Interviewer: The target is a carboxymuconolactone decarboxylase family protein from Nocardia.

Target sequence: MRPSLDKVMPEAWEAAEAFSSAIRSAVLRRGLSAQETEFIKLRASQLNACAFCVELHSREARRAGIAQQQLDVLPAWRETGLFDERQRAVLAVAEAATVLPTTDESEADLVGARRVLGEEAFVAAEWVAVTINAFNRISILSRHTVRPRDTEGKIIR

Starting binder: GDDDDDDDDVKAEKEIAKLLREIADKAEDAGEEIEEIKKILKQIRKIAEKHLQDAFFKDHVLDFVDEAEELADDDEDEVDEIEDAAEDLLEGLR

Folding the sequences together gives this model.
Amino acid sequence: MRPSLDKVMPEAWEAAEAFSSAIRSAVLRRGLSAQETEFIKLRASQLNACAFCVELHSREARRAGIAQQQLDVLPAWRETGLFDERQRAVLAVAEAATVLPTTDESEADLVGARRVLGEEAFVAAEWVAVTINAFNRISILSRHTVRPRDTEGKIIR
Amino acid sequence: GDDDDDDDDVKAEKEIAKLLREIADKAEDAGEEIEEIKKILKQIRKIAEKHLQDAFFKDHVLDFVDEAEELADDDEDEVDEIEDAAEDLLEGLR
């Protein structure tokens, strides 16, 4: 069993939690909504195949009021008209920041997202994407597990 | 300023995370700790109401406290649900 990064180096984990907290606070003041933050976190988690983070941010996205239909089709968001202009912009940021290196297409996506979001919200979206990518890696490398839940969301013991 | 507000939220979230971990530990020890859990829930509520400026996270914390207080009052057998809810809230800080 691989050691857990957060258990073996709790001081590093505390710093990561503080970093995440600072980003969460700052992005709200810069015009990025809780829903937009969760779209970024969930999409990046899907792209990195972090099962723990996908489960966590699916729950957080629902708590933020994101419609279940949008969550169901999120992996194919480019193929549907169910996402508004700002939602598509933050999803484009999540893609470009997660799938590296950037390409001419993802660079063009970033230019478009900046135009839609404005400078401050665009930078905020990029910070959210950087942050979730770090947490995706921590959970994957630590093998953080998804606990089974019943149909009501209660942990199955 | 704005930098002070961000620092205030970070400090409050750190203290709430510490108290949530304490609740999870005490819930594992079963109902003998239920009155101590209720005291900690009051501390969390006070911190959230006084210091959290992020309304979304603040509402999540207060919803947790309301639910956990109901569970603590209903039956000592529901402490596992309090532990689970505290751990879910801790995960949400990520």

All structures and binding effects here come from prediction, not measurement.

The first step makes R21→H and L93→N in the binder. R21 forms a salt bridge with target E17, and the L93 backbone hydrogen-bonds to target S20 and R24. What happens?

Designer: It is a predicted loss, so the starting binder remains the parent sequence. The variant cannot be placed reliably on the target, which leaves no new contacts to interpret. Histidine, being mostly uncharged, may be a poor partner for target E17, but either substitution could be responsible.

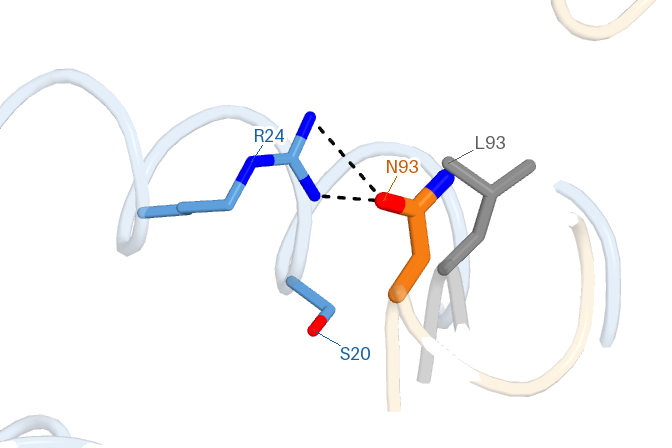
Binder L93→N is shown with the old side chain in gray, the new one in orange, and target S20 and R24 in blue. Each close-up shows one of several predicted models, with close polar atoms joined by dashes; the text follows the consensus of the predictions, so the two can differ.

Interviewer: Next come E13→T and R94→Q. Binder E13 hydrogen-bonds to target S21 and pairs with R24. Binder R94 lies against target W13, F52, L56 and F135, its backbone bonded to K41.

Designer: These give a predicted gain, and both enter the parent sequence. Binder T13 hydrogen-bonds to target R24, while Q94 keeps the old contacts except target F52. Target R24 also trades its bond to the binder's L93 backbone for a salt bridge with D54 and packing with F57. That rearrangement may help, as may removing a positive charge from a hydrophobic patch.

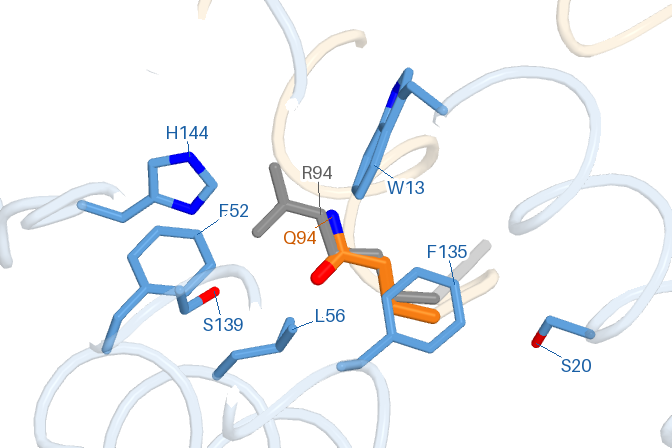
Binder R94→Q appears among target W13, F52, L56 and F135.

Interviewer: What about E83→D and D88→Q, in the binder's third helix? E83 makes a salt bridge to target R157, and D88 to target R59 and R149.

Designer: The result is a predicted loss, and neither is kept. The shorter D83 has no stable contact with the target. Q88 still reaches target R59 and R149, but through hydrogen bonds, and a neutral amide probably serves these arginines less well than a carboxylate.

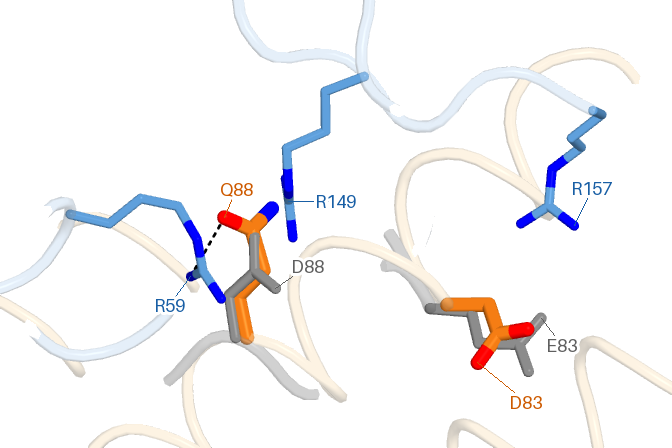
Binder D88→Q and E83→D are drawn with target R59, R149 and R157.

Interviewer: Take D80→N with E91→D. Binder D80 meets target R157 through a backbone hydrogen bond, packing and a salt bridge. Binder E91 rests on target F52 and L56 and pairs with R59.

Designer: Predicted binding is about unchanged, so the parent sequence stands. N80 gives up only the salt bridge, and D91 retains only target L56. Neither of the lost charge pairs seems essential.

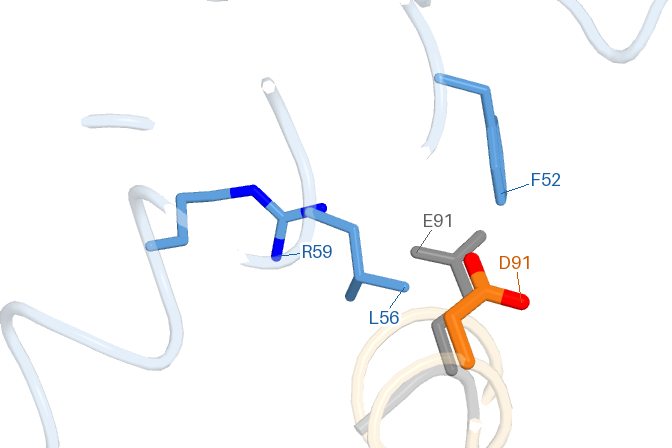
Binder E91→D is shown beside target F52, L56 and R59.

Interviewer: How do R21→E and D84→E fare? Binder R21 pairs with target E17, while binder D84 bridges target R147 and R157 and touches I155.

Designer: They bring a predicted loss and are dropped. Binder E21 puts a negative charge near target E17, which is probably repulsive. The longer E84 keeps target I155 and R157 but loses R147, which turns to binder D88 and E91. Binder F57 also leaves target R24. Either substitution could account for the cost.

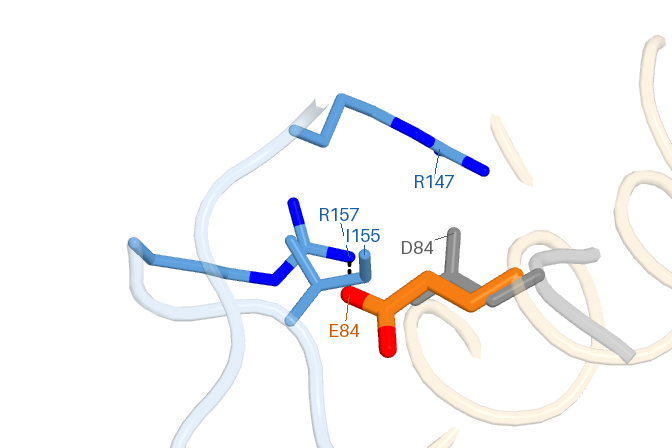
Binder D84→E is drawn with target R147, I155 and R157.

Interviewer: Now F56→L and D88→E. In the binder's second helix, F56 sits against target A34, R63 and A64. Binder D88 pairs with target R59 and R149.

Designer: A predicted loss leaves the parent sequence as it is. Binder L56 reaches only target A64, and E88 only target R149. Target R24 gains a bond to the binder's G92 backbone but loses its packing with F57. Leucine may cover too little of the surface under the aromatic ring, and glutamate may hold its charge in a less useful place.

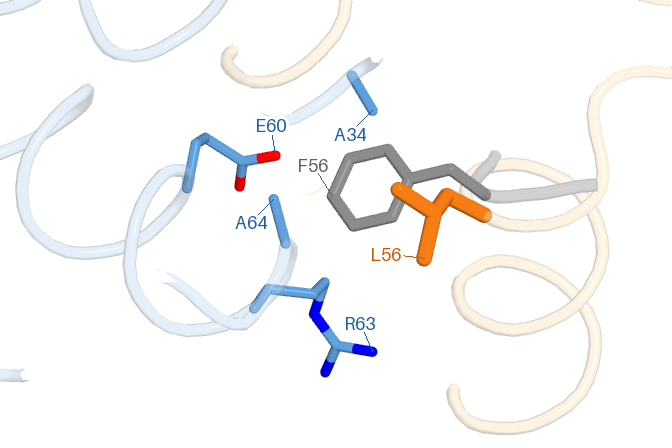
Binder F56→L appears with target A34, E60, R63 and A64.

Interviewer: This step combines D6→V, D80→N and E81→K. These binder acids lie against and form salt bridges with target R29, R157 and K154, respectively.

Designer: The prediction hardly moves, and none is retained. V6 still touches target R29, N80 keeps its packing and backbone bond with target R157, and K81 has no lasting partner. Binder E67 takes over target K154, and binder D9 settles against target S25, which may offset the missing salt bridges.

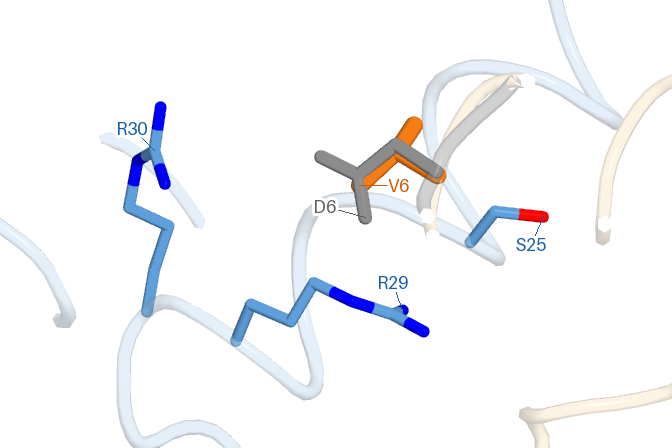
Binder D6→V is shown near target S25, R29 and R30.

Interviewer: What follows from G31→P and E87→I? G31, in the binder's first helix, has no regular contact with the target. Binder E87 pairs with target R147.

Designer: A large predicted gain follows, and both join the parent sequence. P31 stays off the interface, I87 only grazes target R147, and that arginine now pairs with binder D88. Removing an acid from a crowded acidic stretch may let D88 engage better, or proline may alter the first helix. The contacts alone don't explain a gain this large, and the two effects can't be separated.

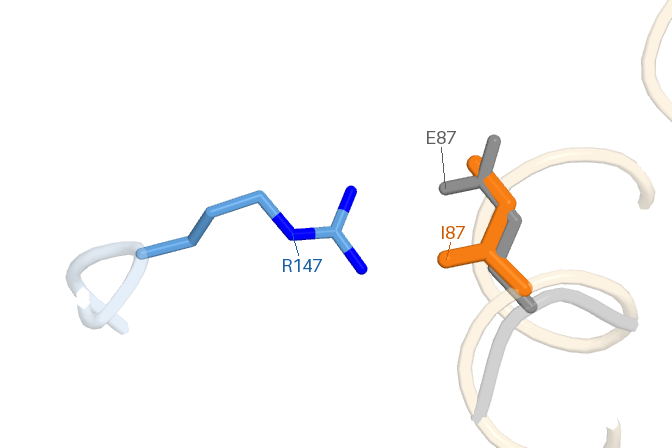
Binder E87→I is drawn beside target R147.

Interviewer: Consider D9→E with D88→Q. Binder D9 just brushes target S25, and binder D88 now bridges target R59, R147 and R149.

Designer: Here the predicted loss is large, and both are discarded. No dependable bound arrangement emerges. The likelier cause is taking away the negative charge amid those target arginines, though E9 may contribute.

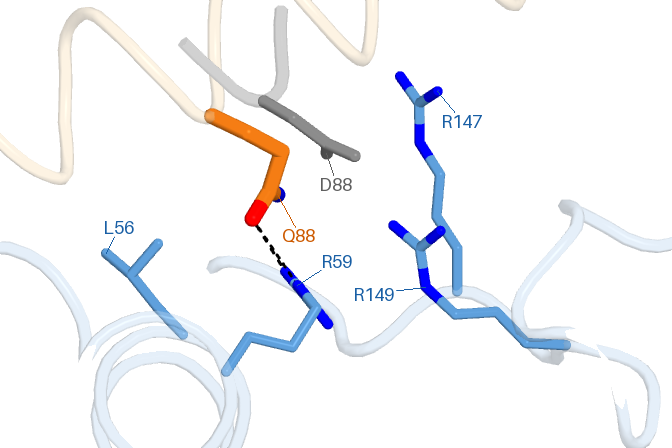
Binder D88→Q appears among target L56, R59, R147 and R149.

Interviewer: And R21→K with D80→K? Binder R21 pairs with target E17, and binder D80 has its salt bridge, packing and backbone bond with target R157.

Designer: There is no clear predicted change, so neither is adopted. K21 preserves the salt bridge to target E17, as another positive residue can. K80 keeps only the backbone bond. Tolerating a charge reversal suggests that the side chain at binder position 80 matters little.

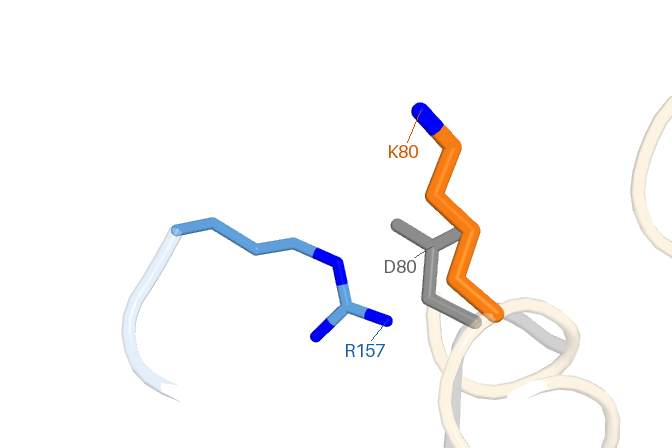
Binder D80→K is shown with target R157.

Interviewer: Next are D59→E and D84→G. Binder D59 has a faint contact with target R63, while binder D84 bridges target R147 and R157 and lies against I155.

Designer: The pair is set aside after a predicted loss. E59 makes no consistent contact, and G84 merely skims target I155. Target R147 picks up binder I87 and E91, apparently without making up the difference. Glycine is the stronger suspect, since it removes the salt bridges and tends to loosen helices.

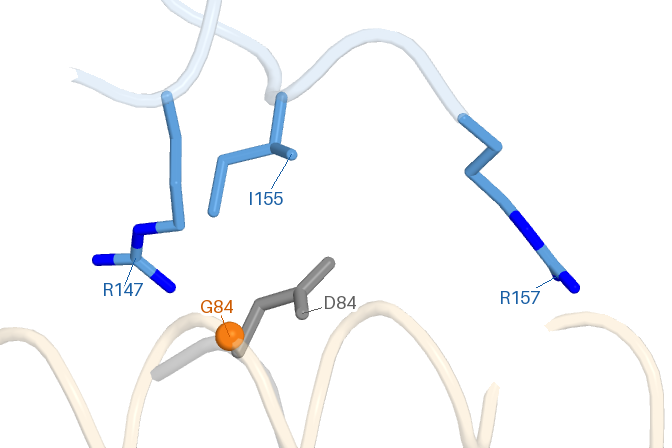
Binder D84→G is drawn with target R147, I155 and R157.

Interviewer: What of E83→D, D88→P and Q94→H? Binder E83 lightly touches target R157, and binder D88 pairs with target R59, R147 and R149. Binder Q94 rests on target W13, L56 and F135, with a backbone bond to K41.

Designer: That is a large predicted loss, and nothing carries forward. The binder's position becomes too uncertain to read contacts from. Proline removes the charge at 88 and may distort the third helix, a plausible cause, although the other substitutions can't be cleared.

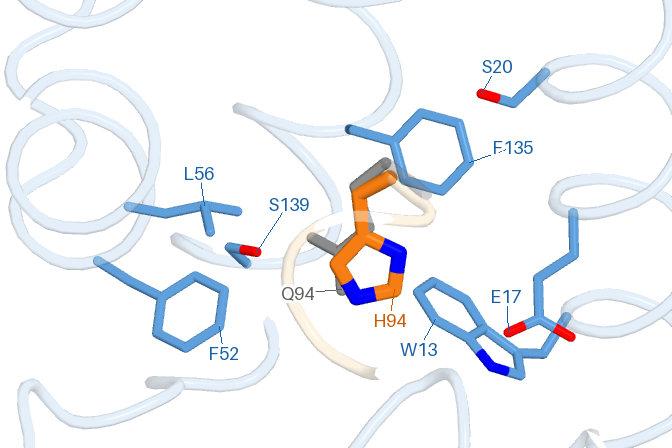
Binder Q94→H appears with target W13, F52, L56 and F135.

Interviewer: Then D54→V and I87→Y. D54, in a binder loop, touches target R24 and L28 and makes a salt bridge with that arginine. Binder I87 is just within reach of target R147.

Designer: They produce a predicted loss, so the parent sequence holds. V54 lies against target S25 and L28 but no longer engages R24. Y87 makes little more of target R147 despite its size, and binder E91 ends up near the like-charged target E55. The lost salt bridge and that repulsion could both contribute.

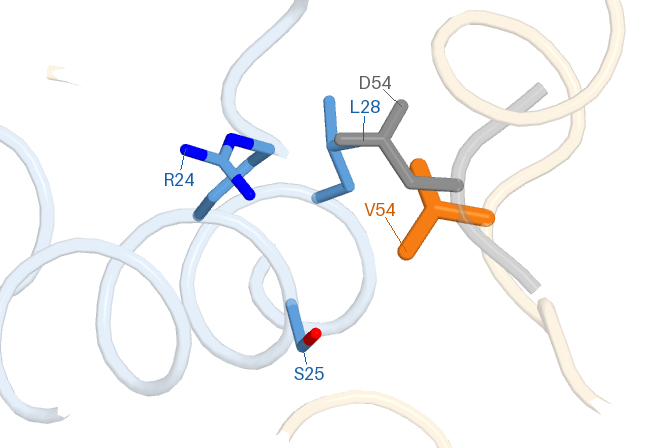
Binder D54→V is shown beside target R24, S25 and L28.

Interviewer: How about D6→V, G92→A and L93→I? Binder D6 touches and pairs with target R29, G92 grazes target L56 and E60, and the L93 backbone bonds to target S20.

Designer: All three enter the parent sequence with a predicted gain. V6 now nestles against target A22, S25 and A26. Along the same binder helix, D2, V10 and T13 gain packing with target R29, A18 and S21, respectively. A92 lightly contacts target R24, L56 and E60. I93 keeps the bond to target S20, adds a backbone bond to target R24 and leans on target E17.

Closer helix-to-helix packing may be the reason, perhaps helped by alanine's preference for helices. Since V6 brings no gain in its earlier combination, it can't simply take the credit.

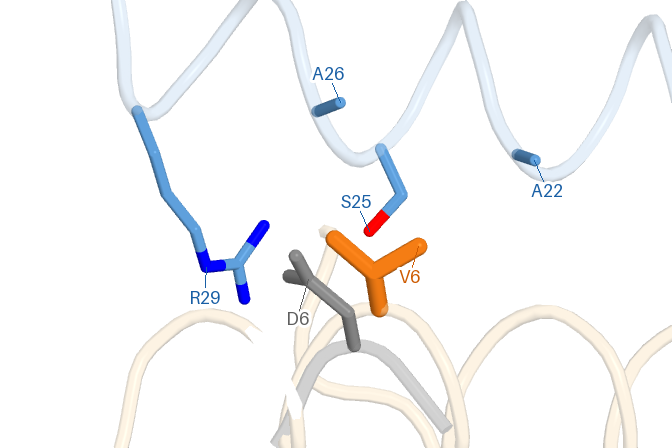
Binder D6→V is drawn with target A22, S25, A26 and R29.

Interviewer: This step makes D74→E, D77→E and D80→N. Binder D74 and D77 have no sustained target contact, while D80 engages target R157 as before.

Designer: The prediction stays level, and they aren't kept. E74 and E77 remain off the interface, and N80 retains its packing and backbone bond with target R157. Again, that salt bridge looks dispensable.

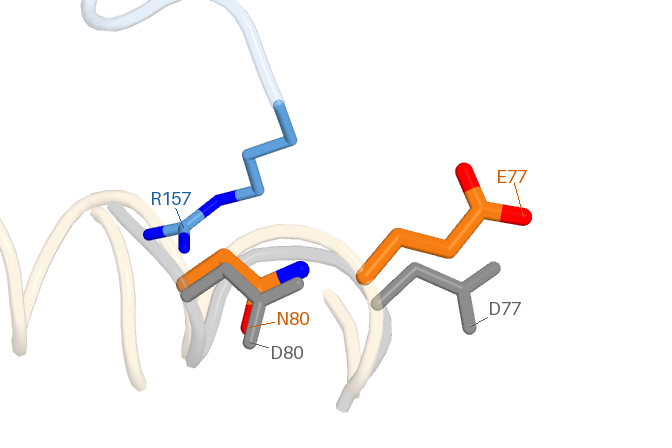
Binder D80→N and D77→E are shown with target R157.

Interviewer: What do D5→A and E83→D do? In the current parent sequence, D5 touches and pairs with target R29, and E83 forms a salt bridge with target R157.

Designer: They make little predicted difference, so the parent sequence stays. A5 only brushes target S25 and R29, and D83 loses its hold on the target. These charge pairs may be exposed to water, where salt bridges often add little.

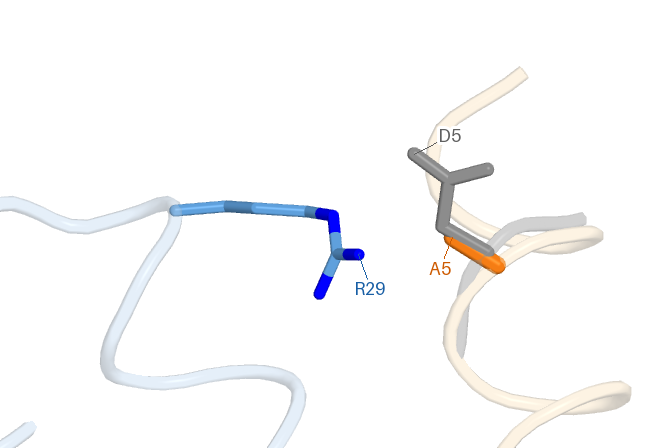
Binder D5→A appears beside target R29.

Interviewer: Now D84→G with I93→L. Binder D84 bridges target R147 and R157 and touches I155. Binder I93 rests on target E17, with backbone bonds to target S20 and R24.

Designer: The outcome is a predicted loss, and both are dropped. G84 scarcely contacts the target arginines, and L93 keeps only the bond to target S20. Binder V6 and V10 lose target A22, and V10 also loses target A18, although binder D9 and T13 gain polar contacts with target R24. The result fits the earlier loss involving G84, but leucine's different branching may also cost packing.

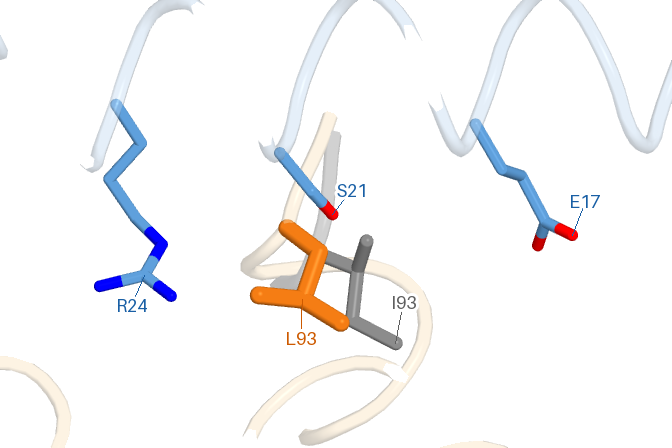
Binder I93→L is drawn with target E17, S21 and R24.

Interviewer: And D5→A with E81→K? Binder D5 lies against target R29 and binder E81 against target K154, each with a salt bridge.

Designer: Predicted binding is much the same, and neither is adopted. A5 has only glancing contact with target S25 and R29, and K81 finds no stable partner. As in their earlier combinations, both acids appear optional.

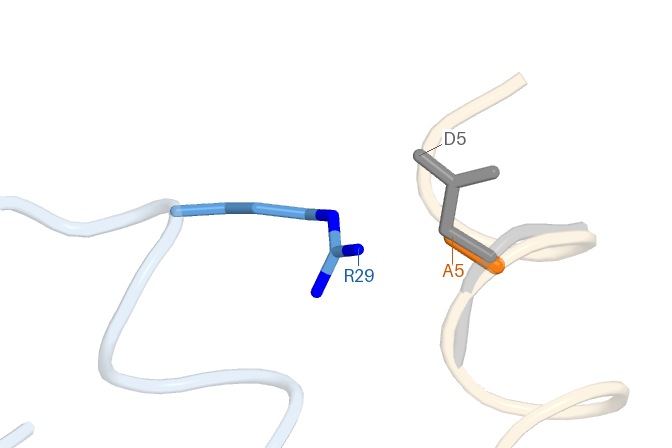
Binder D5→A is shown next to target R29.

Interviewer: Which design comes out best overall?

Designer: The one carrying D6→V, E13→T, G31→P, E87→I, G92→A, L93→I and R94→Q. It shows a large predicted gain over the start, with a confidently modelled interface.

Final binder: GDDDDVDDDVKATKEIAKLLREIADKAEDAPEEIEEIKKILKQIRKIAEKHLQDAFFKDHVLDFVDEAEELADDDEDEVDEIEDAAIDLLEAIQ

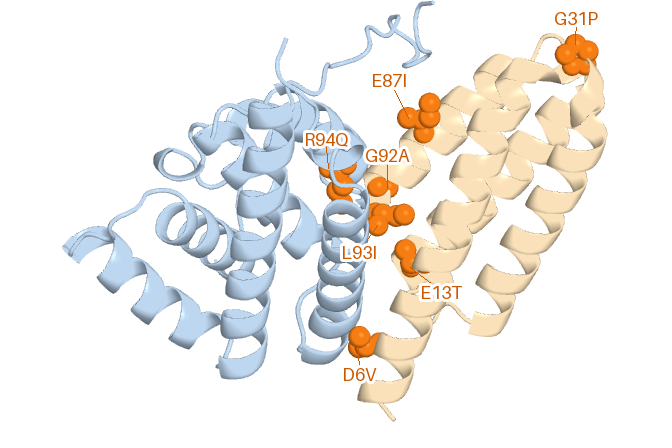
The whole final complex shows the target in pale blue and the binder in pale orange, with side chains that differ from the start as orange spheres.

Interviewer: So what does this target want from a binder?

Designer: The predictions most consistently favor aspartates at binder positions 84 and 88, facing target R59, R147, R149 and R157. Every step replacing either is a predicted loss, even with glutamate, so length seems to matter alongside charge, though each comes with other substitutions. Nearby, they favor binder I87 over glutamate, in combination with P31.

Elsewhere they favor close packing: binder V6 and V10 against the target's alanine-rich helix face, aromatic binder F56 over target A34, R63 and A64, and a binder tail of A92, I93 and neutral Q94, the last against target W13, L56 and F135. They also lean toward threonine at binder 13, an acid at binder 54 for target R24, and a positive residue at binder 21 for target E17. The acids at binder 5, 80, 81 and 83 appear replaceable.

The predictions argue against glycine at binder 84, glutamine or proline at 88, an acid at 21, trimming F56 to leucine, or giving up the charge at 54. They favor a binder with short acids placed among the target's arginines and snug, uncharged side chains on its hydrophobic patches.